The target is a thiamine monophosphate synthase/TENI family protein from Kurthia.

Target sequence: MKIHVLSDGKQTNEQFVKRVMHAETEIDALHFREYERTAKELYQLIDQCLQAGFPLHKMIVHDRLDVAHAHQIQTVQVGYRSLPIPVIRVRFSEFSIIESVHSIEELHKSEADQCMLSPIFHTSCKKDAIPLAADILQTAKRPYIALGGITPHNVHLVKSERIAIRSGFWEAENGCDILKIYREMRENYEEL

The starting binder, an 86-residue minibinder: DDDDDDDDEELRALPGYSRRSRRFYRFLRKSMKLAWKIGIVDSPDFFEAAMIVGRDLELSPETAREVYDLAYAQVRAEMEAEEAAQ

Predicted complex (target, then binder):
Amino acid sequence: MKIHVLSDGKQTNEQFVKRVMHAETEIDALHFREYERTAKELYQLIDQCLQAGFPLHKMIVHDRLDVAHAHQIQTVQVGYRSLPIPVIRVRFSEFSIIESVHSIEELHKSEADQCMLSPIFHTSCKKDAIPLAADILQTAKRPYIALGGITPHNVHLVKSERIAIRSGFWEAENGCDILKIYREMRENYEEL
Amino acid sequence: DDDDDDDDEELRALPGYSRRSRRFYRFLRKSMKLAWKIGIVDSPDFFEAAMIVGRDLELSPETAREVYDLAYAQVRAEMEAEEAAQ
């Protein structure tokens, strides 16, 4: 199982760097989802993570292609606020692209290299979002990164080998230990 | 592993005792201990997620609930005893 961690937009640089460095071995990908930061502020945050030793190849930038380019980060995530994928392919051909999608239909139509499919479960941050039904998720014909309401008690129900976690990481007492528990819960189910 | 050596006498006494109920019990014991450590073992969501596993093992809802209640009682007793010893 691969664990993606999304930033929550609520950390200082010092808090962010300390937490992700403490949990680095358990993080397979780190998403800089920092829409409230300027390009300069996001560039500085990523720079501080790099200086602390967080691996460049694990970094993913949401929306800010300019910041990703400046740090030579090869993977970006795009959604409704982002440039169209065909434009990115022509003008920024270096990027591997992850698209945010919200249905199996969108998953199958996406021209991205990978898709992030949400919400898998109910989440308090999107109270009006309706979770995708399990029988509908079974119809997926390509891999996806599962996002939305994934917790240690339900992670074993997720069929994807790739999960994304946001609040569960940042709100836990110990970010490293919580990621290990996510893995142990999934492994316990797989041992059935 | 020799699963029979680890079986609880109370588990074997359940009306729905089977290989599948034993596997569900072992899954629950481990999952409940992990859930206890992070404070989610009493969550309704944890219970509902666990019942889905019981259904996937083809257990009746009644058998799955009995196995769940037994595993929970055992884990609670063990974790409380460990905390009291600290």

The site has two parts: a loop carrying Thr151 to Asn154 that leads into helical His156 and Leu157, and a helical stretch from Ile178 to Glu191, with Leu192 just beyond. Residues numbered above 86 always belong to the target, and all others named here belong to the binder.

At the start, the binder's second helix lays Arg23, Phe27, Lys30, Ser31, Leu34 and Ile38 along the stretch from Ile178 to Leu192. Ile40, in the connecting loop, meets Pro152 and His153, while the third helix covers His153, Leu157 and Tyr189. All structures and binding effects here are computed, not measured.

## Candidate 1: Val53Ile

The predicted outcome for Val53Ile is a loss against the starting design, our initial parent sequence. Val53, on the third helix, rests against the target's Tyr189. Isoleucine keeps that contact and reaches His156, but the binder's Ile52 comes off Leu157. The extra methyl group may disturb the neighbouring packing, and valine stays.

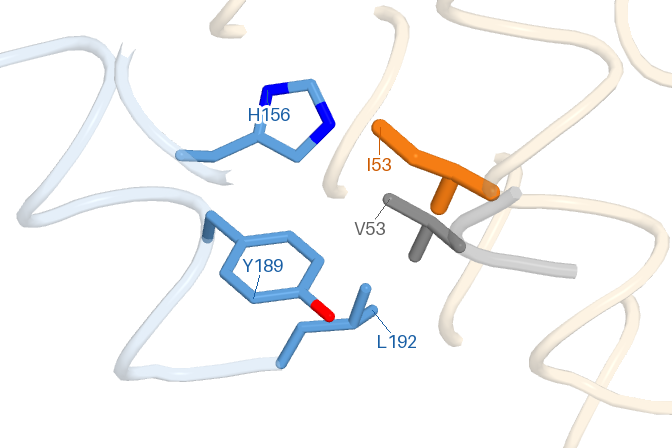
Val53Ile, with the old side chain in gray, the new one in orange and the target's His156, Tyr189 and Leu192 in blue. Throughout, dashed lines are the polar contacts of just the one model drawn; the text follows the consensus of the predictions, so the two can differ.

## Candidate 2: Gly54Ala

For Gly54Ala, the prediction is that binding goes down. Neither residue makes a lasting contact with the target from this third-helix position, so the contacts do not explain the loss. Alanine usually suits a helix better, but here the glycine is retained.

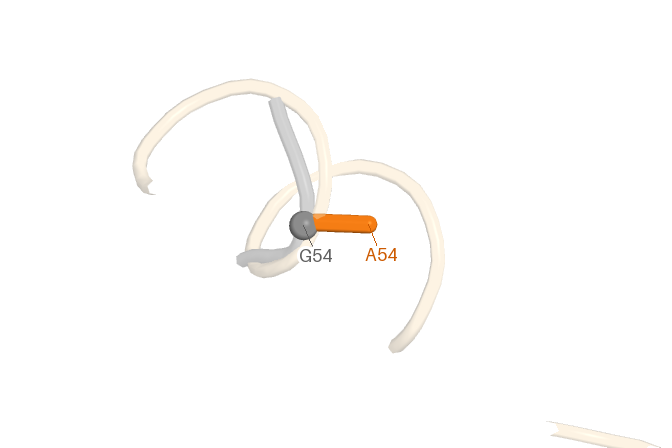
Gly54Ala, with no target residue near enough to draw.

## Candidate 3: Phe27Ile

The Phe27Ile variant is expected to bind less strongly than the parent sequence. From the second helix, Phe27 lies against the target's Asn188, Tyr189 and Leu192 and makes a backbone hydrogen bond to Asn188. With isoleucine the binder docks differently, and the residue only grazes His153. The broad aromatic ring probably helps set the orientation, and it stays.

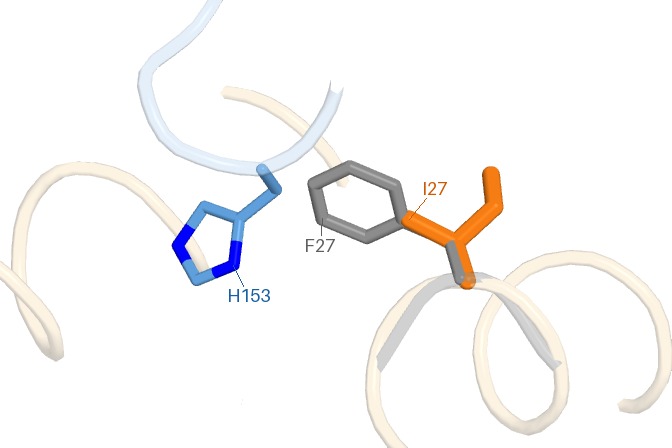
Phe27Ile near the target's His153, with the old binder laid onto the new pose.

## Candidate 4: Leu34Val + Phe46Met

Once Leu34Val + Phe46Met is made, the modelled interaction weakens. On the second helix, valine keeps leucine's contacts with the target's Glu184 and Met185 and adds Ile181; on the third, methionine replaces phenylalanine against His153. Elsewhere, Ser31 gains Met185 and Ile40 a backbone hydrogen bond to His153, but Phe27 loses its bond to Asn188 and Ile38 leaves Pro152 and Ile178. Those losses may outweigh the gains, though neither swap can be blamed alone. Both are dropped.

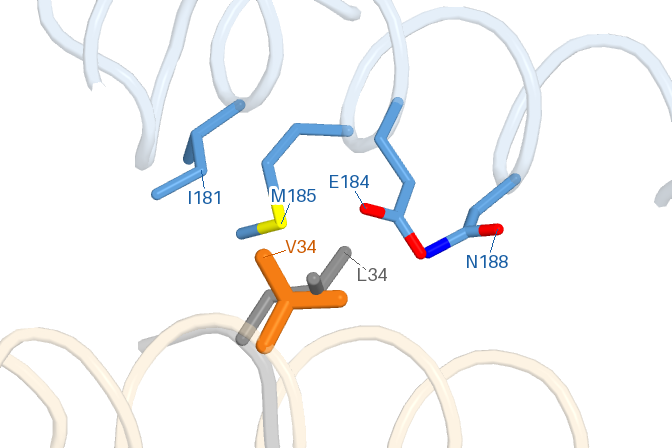
Leu34Val beside the target's Ile181, Glu184, Met185 and Asn188.

## Candidate 5: Leu34Glu + Phe46Ala

After Leu34Glu + Phe46Ala, predicted affinity is about level with the parent sequence, which stays. Glu34 touches the target's Ile181 but gives up Met185 and brings a negative charge close to Glu184, while Ala46 still meets His153. Phe27 and Ser31 lose their hydrogen bonds to Asn188; new ones from the Ile40 backbone to His153 and from Asp45 to Thr151 may compensate. The ring at position 46 appears dispensable in this setting.

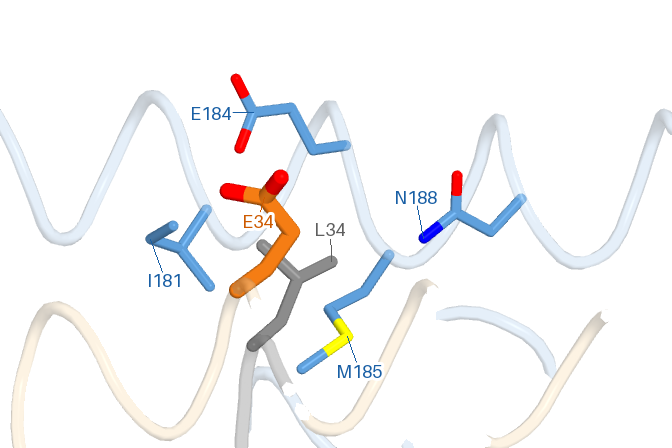
Leu34Glu beside the target's Ile181, Glu184, Met185 and Asn188.

## Candidate 6: Lys30Leu + Leu57Ile

Against the parent sequence, the computed outcome for Lys30Leu + Leu57Ile is a loss. Lys30 leans on the target's Asn188 and forms a salt bridge with Glu191, and leucine can do only the first. On the third helix, Ile57 settles against Leu192, which Leu57 merely brushes. The missing charge pair is the likelier cause, although the swaps are not tested apart. Neither is kept.

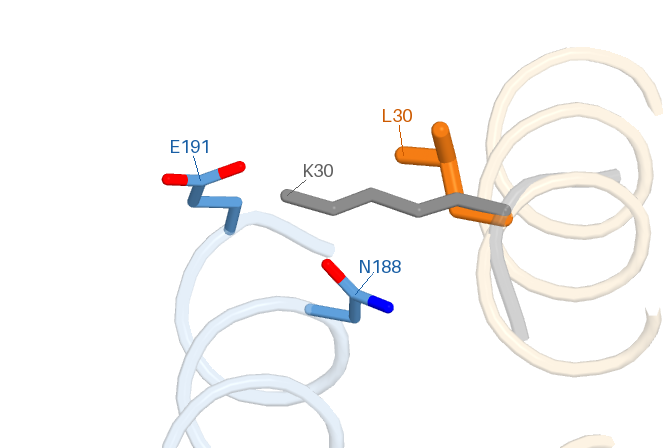
Lys30Leu with the target's Asn188 and Glu191.

## Candidate 7: Ala35Ile

The call for Ala35Ile is that predicted binding is flat. Isoleucine turns a glancing contact between the second helix and the target's Met185 into proper packing. Ser31 also gains Met185, and Phe27 gains His156 but loses its backbone hydrogen bond to Asn188. These changes may cancel, and the parent sequence is unchanged.

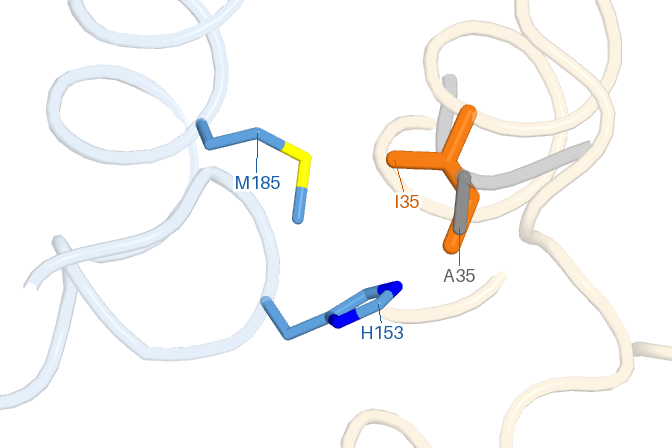
Ala35Ile with the target's His153 and Met185.

## Candidate 8: Ser31Lys + Leu34Tyr

The Ser31Lys + Leu34Tyr variant is predicted to bind far less strongly than the parent sequence. In the parent, Ser31 hydrogen-bonds to the target's Asn188 and Leu34 covers Glu184 and Met185. The variant cannot be placed reliably, so it has no contacts to interpret. Two larger side chains a turn apart may hold the helices off one another. The pair is discarded.

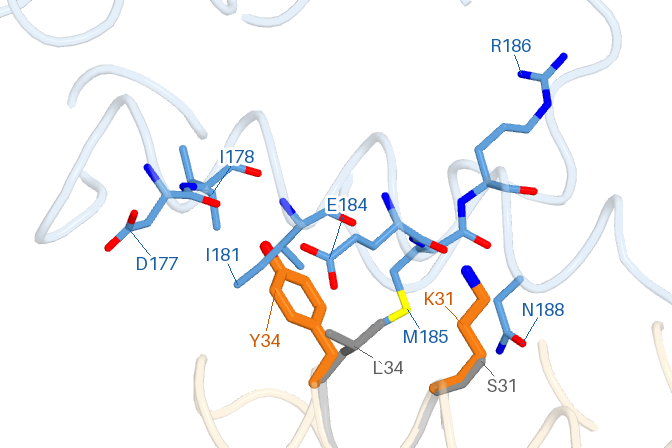
Ser31Lys + Leu34Tyr laid onto the earlier design's pose, near target residues including Ile181, Glu184, Met185 and Asn188.

## Candidate 9: Leu57Pro

With Leu57Pro in place, the computed interaction is badly undermined. Leu57 only skims the target's Leu192, yet the variant has no trustworthy docked position. Proline lacks an amide hydrogen and constrains the backbone, so I suspect a distorted third helix more than a lost contact. Leucine stays.

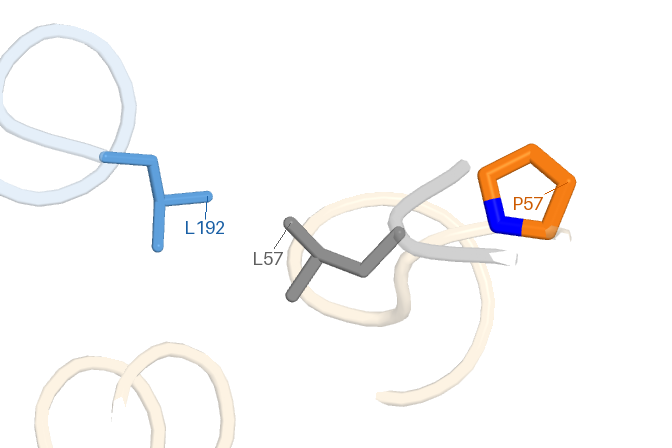
Leu57Pro laid onto the earlier design's pose, beside the target's Leu192.

## Candidate 10: Lys30Trp

After Lys30Trp, the binder is expected to lose a great deal of affinity relative to the parent sequence. No dependable binding arrangement emerges. Like leucine, tryptophan cannot replace the salt bridge to the target's Glu191, and its rigid bulk beside Asn188 may add to the cost. Lysine is retained.

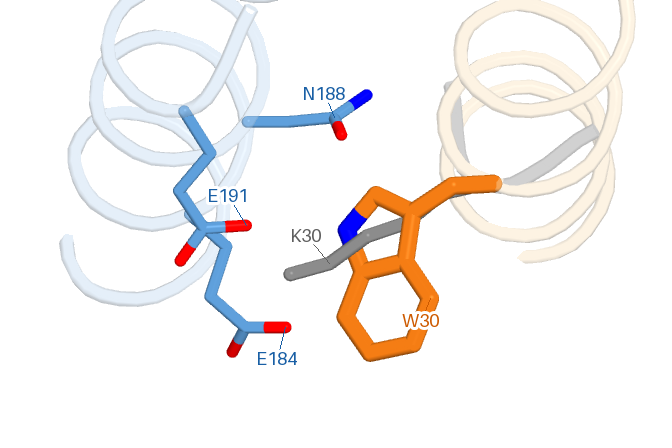
Lys30Trp laid onto the earlier design's pose, with the target's Glu184, Asn188 and Glu191.

## Candidate 11: Tyr25Ala + Asp45Glu

The predicted outcome for Tyr25Ala + Asp45Glu is a gain over the parent sequence. Position 25, on the second helix, has no consistent target contact before or after, and Glu45, on the third, sits against the target's His153 just as aspartate does. The contacts neither explain the gain nor say which swap supplies it. Both enter the parent sequence.

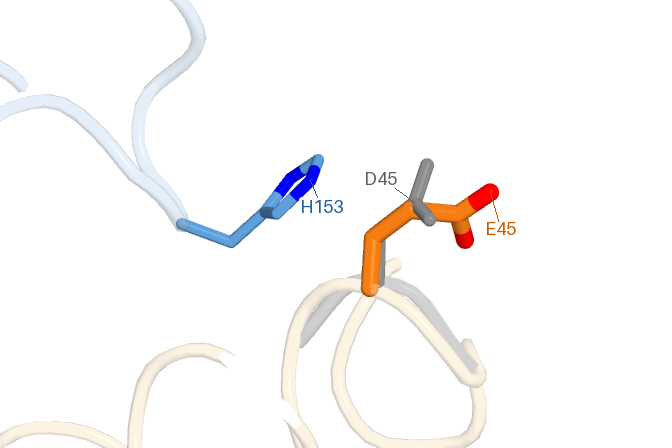
Asp45Glu beside the target's His153.

## Candidate 12: Ala49Leu + Val53Ile

For Ala49Leu + Val53Ile, modelled binding is sharply down. Ala49, on the third helix, lightly touches the target's His153, His156 and Leu157; leucine presses on both histidines. Ile53 keeps Tyr189 and adds Leu192. Despite some added packing along the second helix, Arg23 no longer rests on Leu192 and Ile52 again leaves Leu157. Crowding under the third helix would fit both this result and Val53Ile alone. Neither swap is kept.

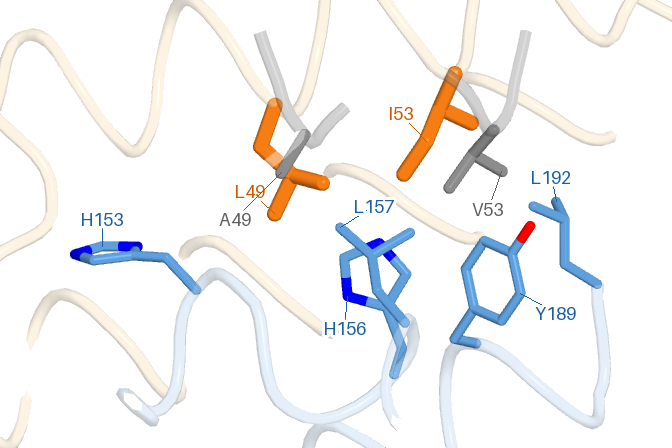
Ala49Leu + Val53Ile with the target's His153, His156, Leu157, Tyr189 and Leu192.

## Candidate 13: Ala35Ile + Leu57Arg

The Ala35Ile + Leu57Arg variant is predicted to bind about as strongly as the parent sequence. Ile35 reaches the target's His153 and Met185, and Arg57 lies against Leu192, as leucine does in the current parent. Ser31 and Phe46 gain Met185, but Arg23 loses its packing with Leu192, Ile38 leaves Ile181, and Phe27 loses its hydrogen bond to Asn188. Once more contacts seem to be traded evenly, and the parent stands.

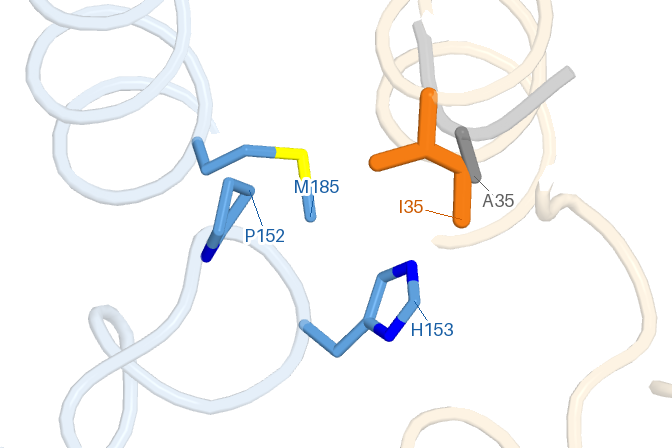
Ala35Ile with the target's Pro152, His153 and Met185.

## Candidate 14: Phe46Gln + Asp56Gln

Once Phe46Gln + Asp56Gln is made, the predicted interaction strengthens. Both third-helix positions keep their target partners: residue 46 rests on His153, and residue 56 hydrogen-bonds to Tyr189, now through a neutral amide. What is new is that the neighbouring Glu45 touches and hydrogen-bonds to Thr151. That indirect effect may contribute, but the credit belongs to the pair, and both join the parent sequence.

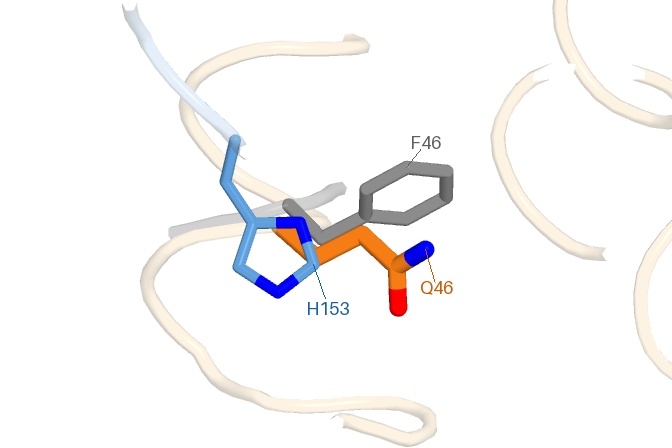
Phe46Gln beside the target's His153.

## Candidate 15: Pro44Gly + Glu45Ile

After Pro44Gly + Glu45Ile, computed affinity roughly matches that of the parent sequence. Position 44, on the third helix, has no stable target contact either way. Ile45 stays against the target's His153 but gives up glutamate's hydrogen bonds to Thr151 and Asn154. Those bonds may be worth little in competition with water, or the glycine may offset their loss. The parent is retained.

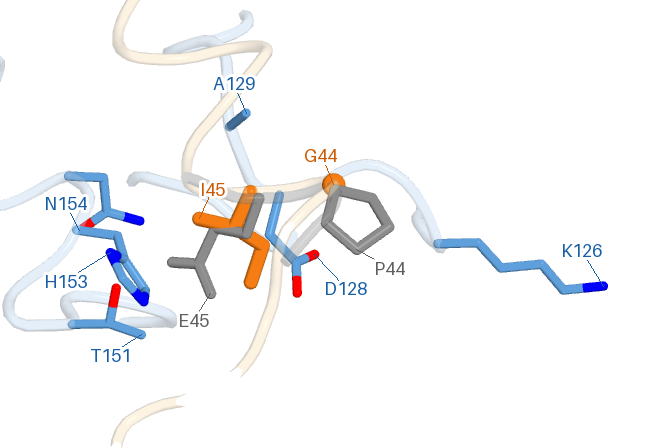
Pro44Gly + Glu45Ile near target residues including Ala129, Thr151, His153 and Asn154.

## Candidate 16: Ala49Ser

Compared with the parent sequence, the modelled outcome for Ala49Ser is a gain. Where alanine only grazes the target, serine hydrogen-bonds to the backbone of His153 and to His156. A hydroxyl seems to satisfy these polar groups without the bulk that leucine brings. This single swap is carried into the parent sequence.

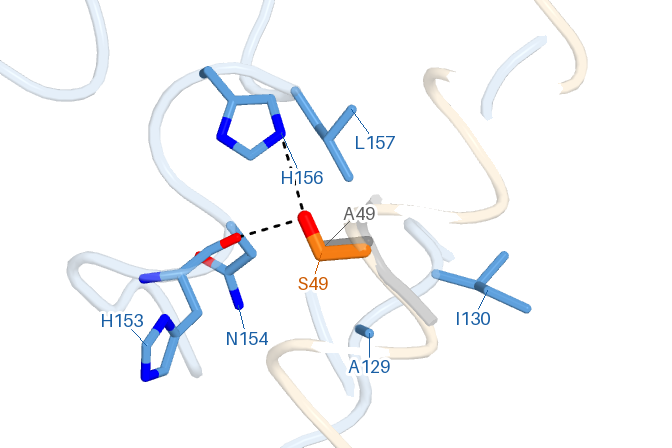
Ala49Ser among target residues including His153, Asn154, His156 and Leu157.

## Candidate 17: Ile40Leu + Glu45Asp

The prediction for Ile40Leu + Glu45Asp is that binding stays flat. In the binder's loop, Leu40 exchanges packing against the target's His153 for contact with Pro152 and a backbone hydrogen bond to His153. The shorter Asp45 still touches His153 and bonds to Thr151, but loses Asn154. This region appears to accept several arrangements, and the parent sequence stays.

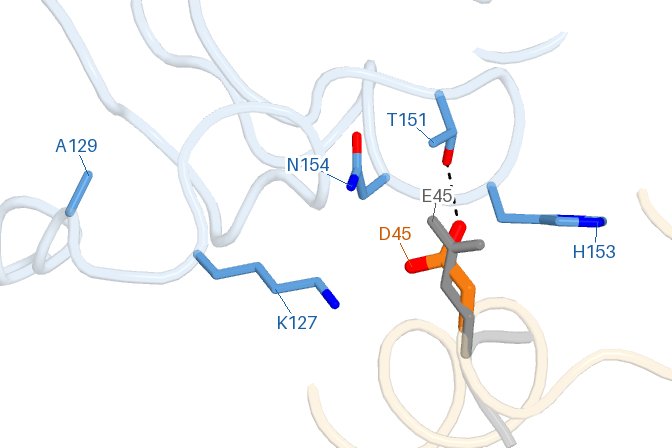
Glu45Asp near target residues including Thr151, His153 and Asn154.

## Candidate 18: Asp8Glu

The Asp8Glu variant is expected to bind about as strongly as the parent sequence. Position 8 lies in the binder's acidic N-terminal loop, where neither residue holds a contact with the target. The swap preserves the charge, consistent with its lack of effect, and is not adopted.

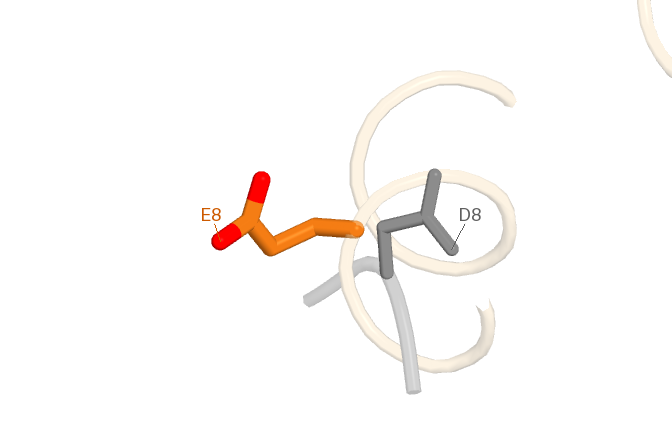
Asp8Glu, with no target residue close enough to show.

## The resulting design

The best design is candidate 16, which carries Tyr25Ala + Asp45Glu + Phe46Gln + Ala49Ser + Asp56Gln and is predicted to bind far better than the start.

Its sequence: DDDDDDDDEELRALPGYSRRSRRFARFLRKSMKLAWKIGIVDSPEQFESAMIVGRQLELSPETAREVYDLAYAQVRAEMEAEEAAQ

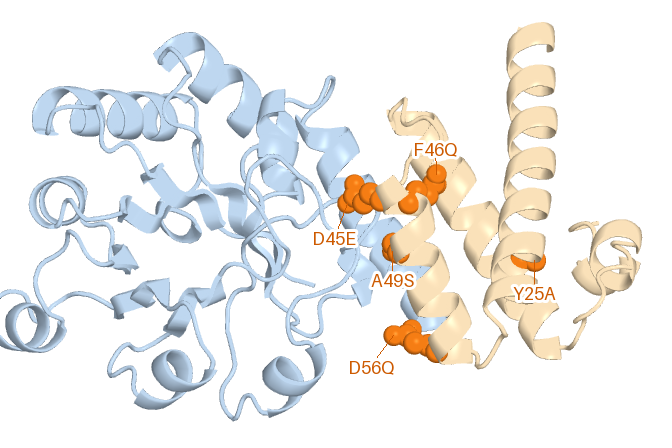
The whole final complex, with the target in pale blue, the binder in pale orange and the side chains that differ from the start as orange spheres.

## What this target wants

On the binder's second helix, the predictions favor an aromatic ring at position 27 against the target's Asn188 and Tyr189, and lysine at 30 to pair with Glu191. The best model also keeps Arg23 on Leu192, a small hydrogen-bonding Ser31 at Asn188, and aliphatic residues at 34 and 38 over Ile178, Ile181 and Met185, although 34 accepts glutamate in one pairing.

On the third helix, they favor a small hydroxyl at 49 for the target's His153 and His156, valine at 53 against Tyr189 with Ile52 on Leu157, and glycine at 54. Glutamines at 46 and 56 are favored as a pair. Position 45 looks permissive, and extra bulk at 35 brings no predicted benefit.

The predictions argue against replacing Lys30 with a hydrophobic residue, putting proline at 57, or enlarging 31 and 34, or 49 and 53, together. Where the surfaces already sit close, they favor a small side chain that meets the target's polar groups.